The target was a bacterial protein of the glyoxalase/bleomycin resistance protein/dioxygenase family, modelled with this sequence: MKRFHIALAVANLDESIGDYSRRLGQSPSAVVPGQYAMWRTDLLNFSINEKPEKAGQLRHIGFEDDAAEGYSSSFDVNGLEWELFSAAEQDARIVSTYGIPAPR

The starting binder was a nanobody with this sequence: QVQLQESGGGLVQAGGSLKLSCTASGLTISKYLMGWFRQIARKKREFVASISASGVFTNYLDSVKGRFIISRDDAKNTLYLQMNSLKPEDTAVYYCAALGGEIFSRAPNEWDYWGQGTQVTVSS

A model of the two together, with the target as the first chain:
């Protein structure tokens, strides 16, 4: 596995970017103002979406893996969604969804 | 107000085909991940297919892959599901759904807007 993926809902994107950039020791790899941010560290693919009513909720987890084909998921025994995707597939879907340049 | 309205359900023999439609109002589907879910009686809603806002990325439930085709017509603000080679186990209420601000999810509770559903019944 290349990176573990965590997706959280947050109340305020800008405040969360500040807090999580400090905790992760780097700025985001992708930012969509008012909507979305993602960090790629050596071990972690960490993303947040601005959804105030769901702030603090874990939306899904999974693995970023260069060997993955497409973007897939399954549910574990507790109903949590586990995604599997390559960094390239995630980048392409971010560009397509949000209309921004490819993440770094 | 956002409304998603499904049509095209009905009764069909096994091996037959149906095409479902979902027309949106109050929402521009070209800005959303659009999807189809189904609910077999007394079971949880199950992801069937999704298509990205751009139309470039699709995902399918494994058991329908190769038989079902999701598509969109953004000019008509309408989502489609072509269902071929239908089997009795495809019998369900089919729901149209929309998700903003996400690239993919199979979890029904993640999706923002829902239609009221259309019944598909496949007889053996």
């Amino acid at each position: 596995m290349k990176r573990f993926h965590i997706a959280l809902a947050v109340a305020n994107l800008d405040e969360s970017i500040g807090d999580y950039s400090r905790r992760l020791g780097q700025s985001p790899s992708a930012v969509v103002p008012g909507q979305y941010a993602m960090w790629r560290t050596d071990l972690l693919n960490f993303s947040i979406n601005e959804k105030p009513e769901k702030a603090g909720q874990l939306r899904h987890i999974g693995f970023e893996d260069d060997a993955a084909e497409g973007y897939s998921s399954s549910f574990d025994v507790n109903g949590l969604e586990w995604e599997l995707f390559s960094a390239a597939e995630q980048d392409a879907r971010i560009v397509s969804t949000y209309g921004i340049p490819a993440p770094r | 107000q956002v409304q998603l309205q499904e049509s095209g359900g009905g009764l069909v023999q096994a091996g037959g085909s149906l095409k479902l439609s979902c027309t949106a109002s109050g929402l521009t589907i070209s800005k959303y991940l659009m999807g189809w879910f189904r609910q077999i009686a007394r079971k949880k809603r199950e992801f069937v297919a999704s298509i990205s806002a751009s139309g470039v990325f699709t995902n399918y439930l494994d058991s329908v892959k190769g038989r079902f085709i999701i598509s969109r017509d953004d000019a008509k603000n309408t989502l489609y599901l072509q269902m071929n080679s239908l089997k009795p186990e495809d019998t369900a209420v089919y729901y149209c759904a929309a998700l903003g601000g996400e690239i993919f999810s199979r979890a029904p509770n993640e999706w923002d807007y829902w239609g009221q559903g259309t019944q598909v019944t496949v007889s053996s």

Residues are numbered sequentially along each chain, without an antibody numbering scheme. The site on the target combined a helical stretch from Glu89 to Tyr98, strands carrying Gln35, Arg59, His60, Phe75 and Glu81, and loop residues Lys51, Lys54 and Tyr71. The nanobody met the helix with CDR2 and laid CDR3 across both helix and strands. All structures were computed, so every effect on binding described here is a prediction and not a measurement.

The starting design served as the current lead for the first candidate, which combined R106Y and D112Q in CDR3. Arg106 had rested against the target's Ser73 and Phe75, with a backbone hydrogen bond to Glu81, while Asp112 formed a salt bridge with Lys51. The candidate ranked far lower and had no reliable pose. Removing either charge may have been costly.

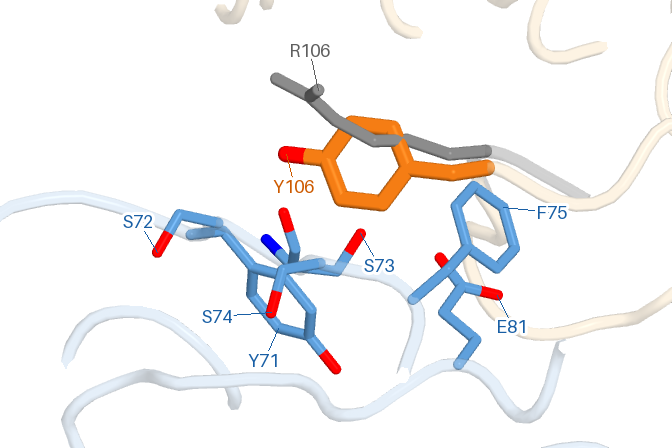
R106Y, laid onto the earlier design's pose, near target Ser73, Phe75 and Glu81, with the old side chain gray, the new one orange and the target's residues blue. Dashes in these pictures mark polar contacts in a single prediction; the text counts only contacts that most of the models share.

Next, N59R in CDR2 was paired with S105A in CDR3. The binder's Asn59 had hydrogen-bonded to the target's Arg93 and Tyr71 backbone, whereas Ser105 only grazed Glu81. Predicted affinity fell sharply, and the placement became uncertain. An arginine beside Arg93 could be repelled, although the two mutations were not separated.

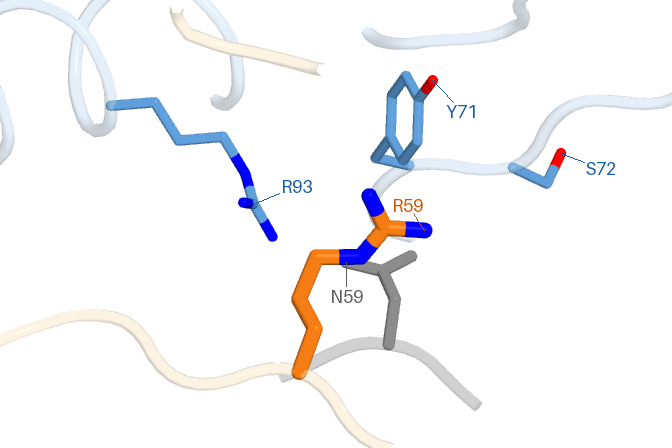
N59R beside target Tyr71, Ser72 and Arg93.

G101L and R106F both altered CDR3, where the Gly101 backbone had bonded to the target's Asn49 and Tyr98, and Arg106 lay against Ser73 and Phe75. By the model, this candidate was far less likely to bind, with no dependable pose. Leucine may have crowded the close backbone approach that glycine allowed, or the loss of arginine may have mattered.

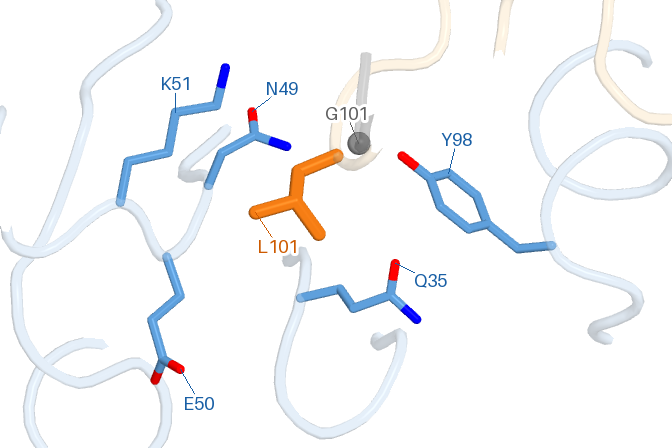
G101L near target Asn49, Lys51 and Tyr98.

The single mutation I103E replaced a CDR3 side chain nestled among the target's Tyr71, Arg93, Ile94 and Thr97. It ranked lower and could not be placed with confidence. Despite the nearby arginine, this pocket probably required a nonpolar occupant, since burying a carboxylate means stripping away its water.

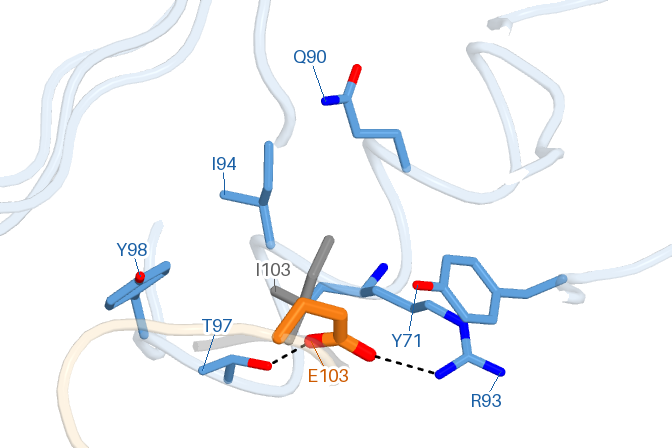
I103E among target Tyr71, Arg93, Ile94 and Thr97.

S105V and A107T introduced branched side chains into CDR3, where Ser105 had skimmed the target's Glu81 and Ala107 had leaned on Phe75. The pair was predicted to destabilize the complex, and no clear pose emerged. Branching close to the backbone may have strained the loop at either position.

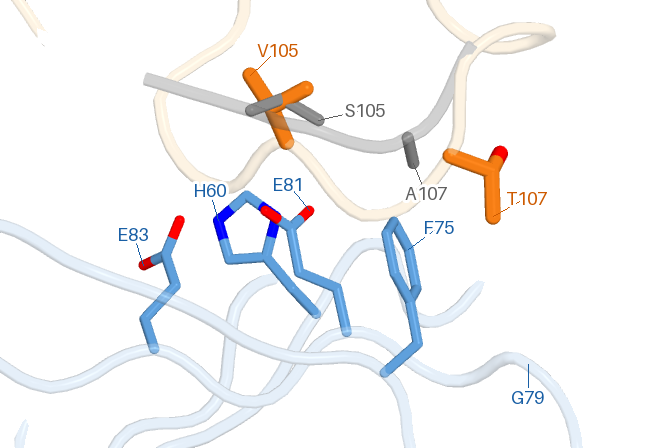
A107T and S105V, laid onto the earlier design's pose, near target Phe75, Glu81 and Glu83.

In CDR2, S52Q and F57I changed a serine at the fringe of the target's Ser96 and a ring lying on Ala92, Arg93 and Ser96. The candidate was predicted to bind more weakly, in an uncertain orientation. Isoleucine may have covered the helix less well than a flat ring, or glutamine may have lacked room.

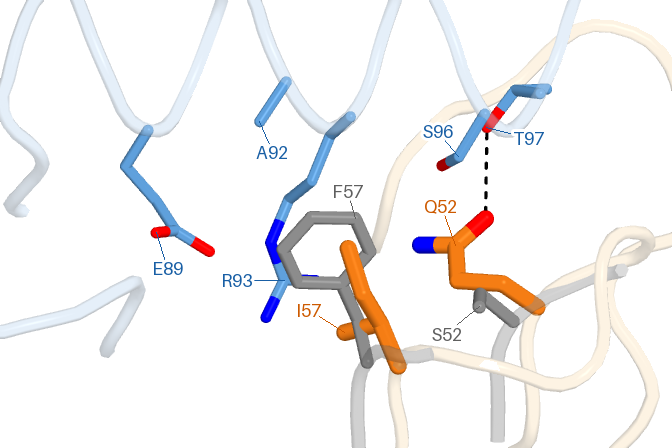
F57I and S52Q near target Ala92, Arg93 and Ser96.

R106Y was then combined with E110D, also in CDR3. Arg106 had contacted the target's Ser73 and Phe75, and Glu110 had formed a salt bridge with Arg59. Predicted affinity fell, and the pose was unreliable. Every aromatic replacement of Arg106 had now accompanied a decline, though always alongside another mutation.

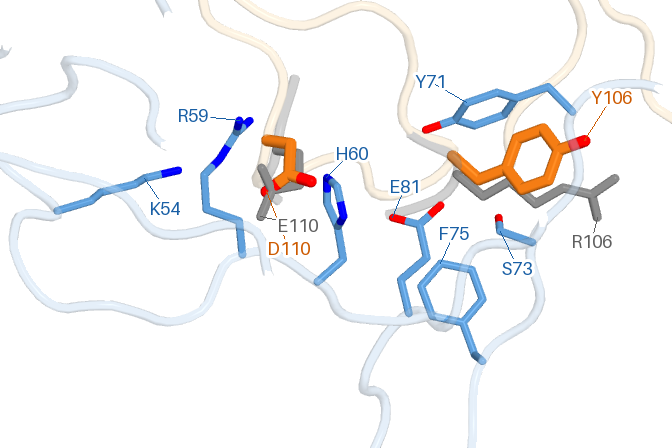
R106Y and E110D near target Arg59, His60, Ser73 and Phe75.

F57E placed a charge where Phe57 had covered the target helix, and E102D shortened another CDR3 salt-bridge partner of the target's Arg59. This candidate ranked lower, without a trustworthy pose. Lost ring packing and reduced reach toward the arginine were both plausible causes.

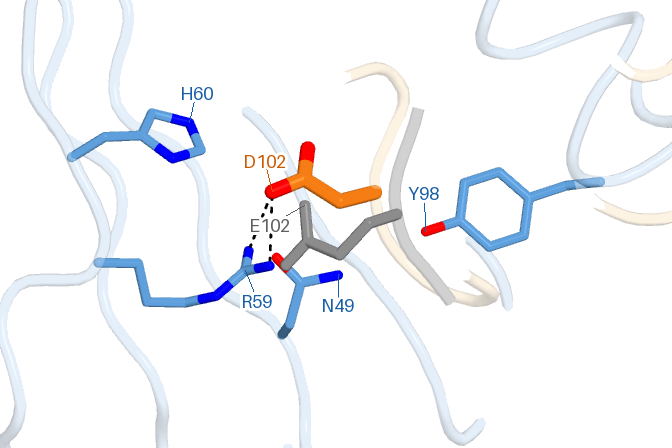
E102D near target Asn49, Arg59, His60 and Tyr98.

A107S and N109W changed the CDR3 alanine touching the target's Phe75 and the asparagine whose backbone bonded to Lys54. Predicted affinity rose, and the candidate became the current lead. Ser107 hydrogen-bonded to Glu81, while Trp109 kept the backbone bond and took over the packing on Phe75. Elsewhere, the binder's Phe104 reached Glu83, Arg106 lost its packing on Ser73, and Glu110 gained a hydrogen bond to His60 but lay near the like-charged Glu81. Either the new polar bond or the larger aromatic surface could have supplied the gain.

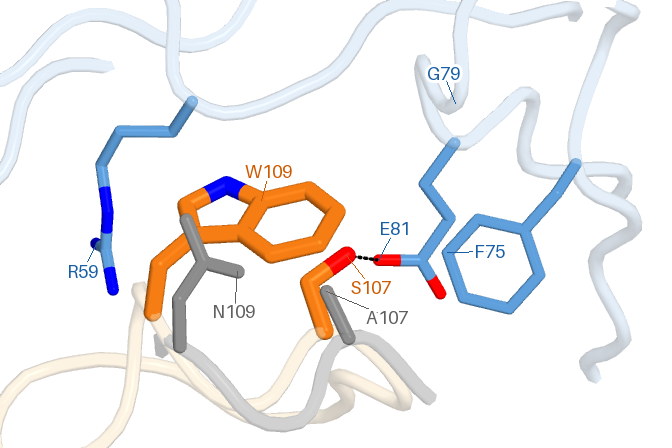
N109W and A107S near target Arg59, Phe75 and Glu81.

The following candidate joined F104W to the reversion W109N. In CDR3, Phe104 had lain across the target's Tyr71, Ser72, Ser73 and Glu83, and Trp109 against Phe75. It ranked far lower, and the model found no convincing pose. Uncovering Phe75 may have contributed, but the simultaneous change at 104 prevented a firm assignment.

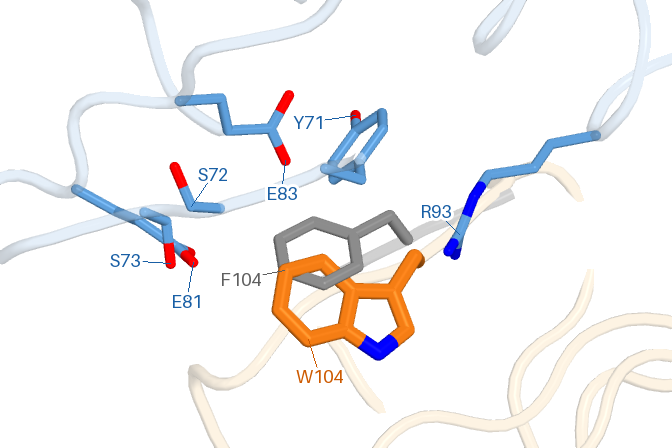
F104W near target Tyr71, Ser72, Ser73 and Glu83.

F104W was also paired with E110D, changing the same ring along with the glutamate that engaged the target's Arg59 and His60. The candidate was predicted to bind more weakly. Trp104 packed only against Tyr71 and Ser72, and Asp110 kept the salt bridge but lost His60. Hydrogen bonds from the binder's Asn59 to Tyr71 and Ser107 to Glu81 also disappeared. The shorter acid may have shifted the loop.

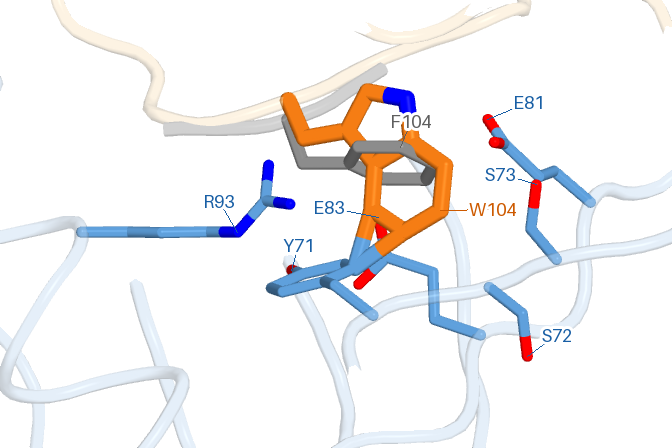
F104W near target Tyr71, Ser72, Glu81 and Glu83.

F57Y with E110D added a hydroxyl to the ring on the target's Ala92, Arg93 and Ser96, and shortened the acid bound to Arg59 and His60. By the model, binding became less likely. Tyr57 lost Ser96, and Asp110 again held Arg59 without reaching His60. A backbone bond to Lys51 appeared at Asp110 and vanished at Gly100. The recurring loss of His60 suggested that glutamate's length mattered.

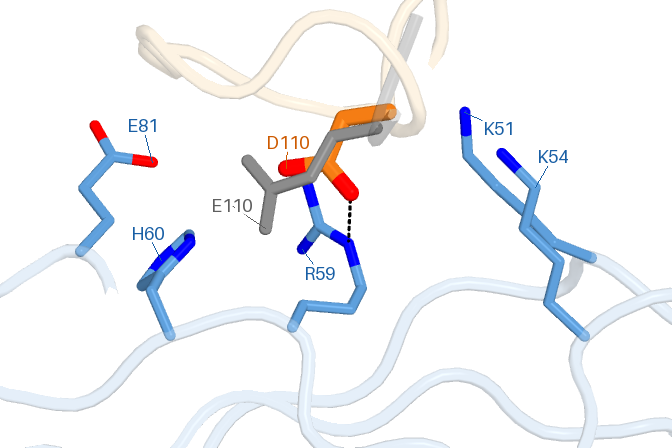
E110D near target Lys51, Arg59, His60 and Glu81.

G100L added a side chain to a CDR3 residue that had contributed only a backbone hydrogen bond to the target's Lys51. It was predicted to stabilize the complex and joined the current lead. Leu100 preserved that bond and packed against Gln35, while Ser107 gained a backbone bond to Glu81. Leucine probably filled space that glycine had left empty.

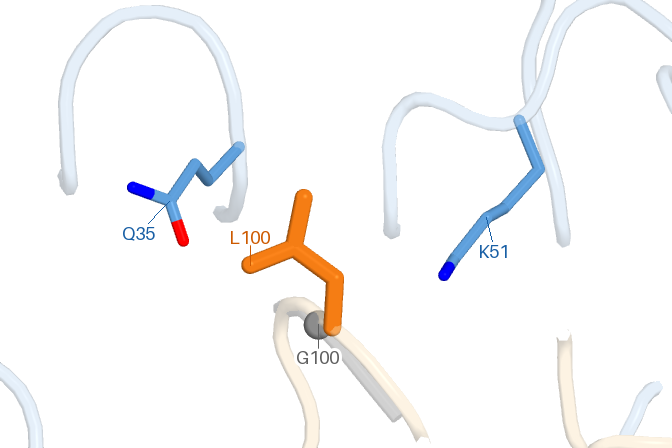
G100L beside target Gln35 and Lys51.

F57Y was then tested alone, at the ring that touched the target's Ala92, Arg93 and Ser96. Predicted affinity was essentially unchanged, and the current lead was retained. Tyr57 contacted Arg93 and Ser96, and the binder's Asp112 gained packing on Lys51. The hydroxyl found no hydrogen-bond partner, so either ring appeared adequate.

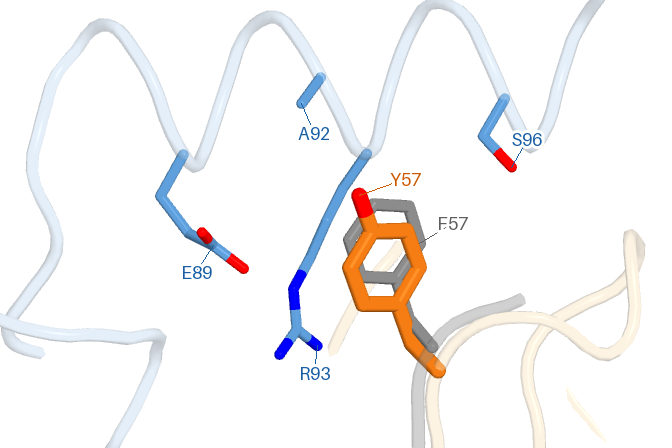
F57Y near target Ala92, Arg93 and Ser96.

L100V and D112S shortened the leucine touching the target's Gln35 and Lys51 and removed the aspartate's salt bridge to Lys51. The candidate was predicted to bind much more weakly. Val100 only brushed Lys51, and Ser112 made no lasting contact. The binder's Glu102 gained a bond to Asn49, but Phe104 withdrew from Ser72, Ser73 and Glu83. Loosening the hold around Lys51 may have unsettled the wider loop.

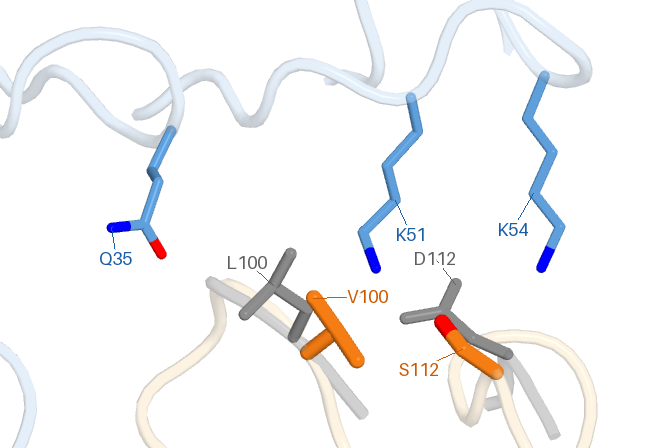
L100V and D112S near target Gln35, Lys51 and Lys54.

F57Y, at the ring on the target helix, was next combined with E102Q, which neutralized a glutamate paired with the target's Arg59 and lying near Glu83. Predicted affinity fell steeply. Gln102 touched Lys51 and hydrogen-bonded to Arg59, but the salt bridge and a backbone bond to Tyr98 were gone, and Ile103 and Phe104 lost some packing. Because F57Y alone had been neutral, the missing charge was the likelier cause.

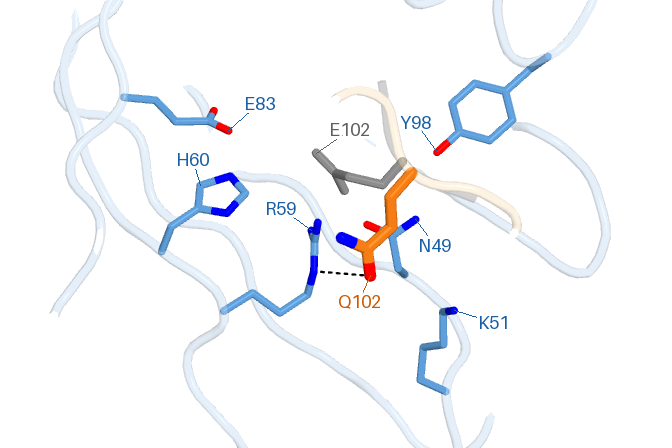
E102Q near target Lys51, Arg59, Glu83 and Tyr98.

S105E put an acid in place of the serine that made only glancing contact with the target's Glu81. It ranked far lower and yielded no credible pose. Repulsion from Glu81 was possible, but alanine and valine had also appeared in lower-ranked pairs, so serine may have supported the loop's shape as well.

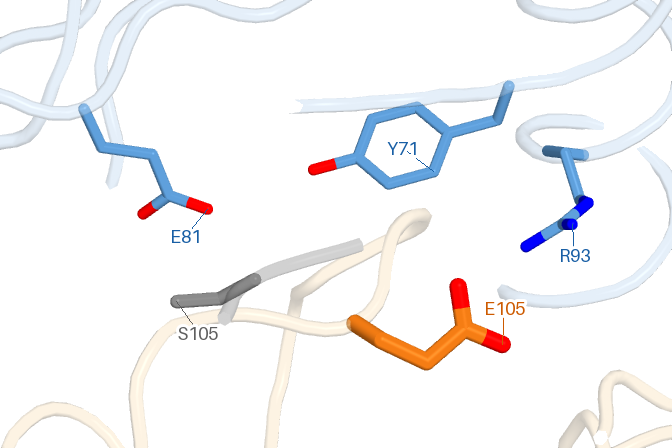
S105E near target Tyr71, Glu81 and Arg93.

F57Y and F104W together changed the ring on the target helix and the ring spanning Tyr71, Ser72, Ser73 and Glu83. The candidate was predicted to bind more tightly, and both mutations entered the current lead. Trp104 kept the packing and added hydrogen bonds to Ser73 and Glu81, while Tyr57 touched only Arg93. The binder's Asn59 lost its hydrogen bonds, and Arg106 lost one to the Ser73 backbone. Given the neutrality of F57Y alone, tryptophan probably drove the gain through its broad ring and hydrogen-bond donor. Its earlier appearances had lacked Leu100 and either Trp109 or Glu110.

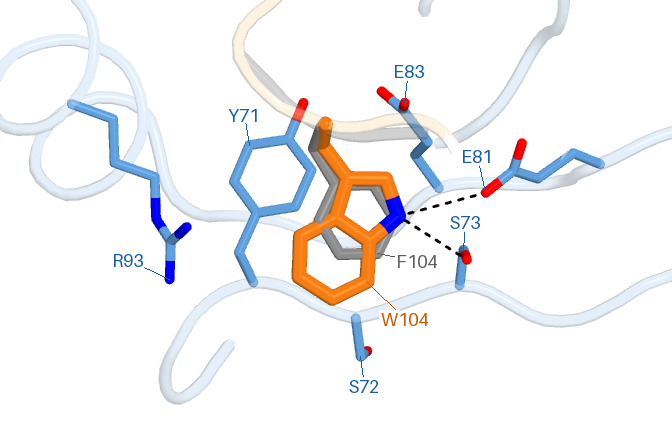
F104W near target Tyr71, Ser73, Glu81 and Glu83.

L100D substituted an acid for the leucine that packed on the target's Gln35 and bonded through its backbone to Lys51. The mutation was predicted to destabilize the complex severely. Asp100 kept the backbone bond but lost Gln35 and formed no salt bridge with the lysine. Trp109 gained contacts with the target's Leu58 and Arg59, while Ile103 lost Gln90 and Glu110 loosened from Arg59 and His60. An unpaired charge was apparently a poor substitute for nonpolar packing.

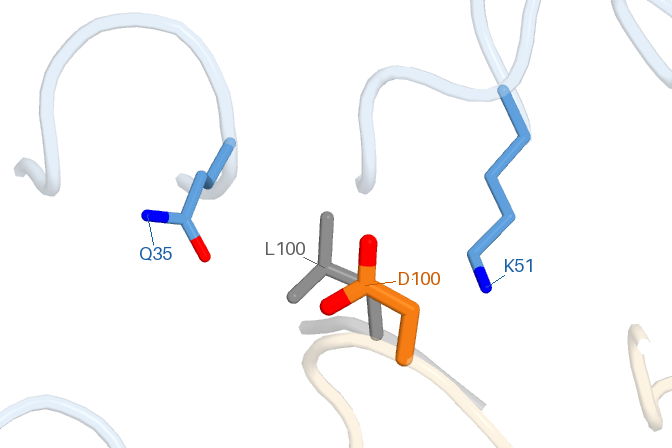
L100D beside target Gln35 and Lys51.

The best design overall carried F57Y, G100L, F104W, A107S and N109W. It ranked far higher than the starting nanobody and had a confidently predicted interface.

Its sequence was: QVQLQESGGGLVQAGGSLKLSCTASGLTISKYLMGWFRQIARKKREFVASISASGVYTNYLDSVKGRFIISRDDAKNTLYLQMNSLKPEDTAVYYCAALLGEIWSRSPWEWDYWGQGTQVTVSS

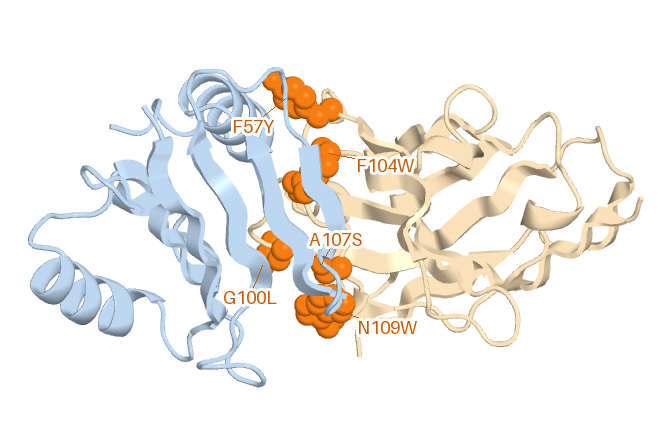
The final complex, with the target pale blue, the binder pale orange and the side chains that differ from the start shown as orange spheres.

The predictions favored a binder whose CDR3 carried most of the interface. Its nonpolar anchors were Leu100 against the target's Gln35, Ile103 between Tyr71 and the helix, and Trp104 across Tyr71 to Ser73, with hydrogen bonds to Ser73 and Glu81. Trp109 on Phe75 and Ser107 at Glu81 were favored as a pair. The target's basic residues were best met by acids, with Glu102 at Arg59, Glu110 at Arg59 and His60, and Asp112 at Lys51. In CDR2, either phenylalanine or tyrosine at 57 suited Arg93, while Ser54 bonded to Ser96.

The clearest changes to avoid were acids at binder positions 100, 103 and 105. Evidence from paired mutations also argued against shortening or neutralizing the interface acids, enlarging Gly101, replacing Arg106 with an aromatic residue, placing arginine at 59, or giving up the ring at 57.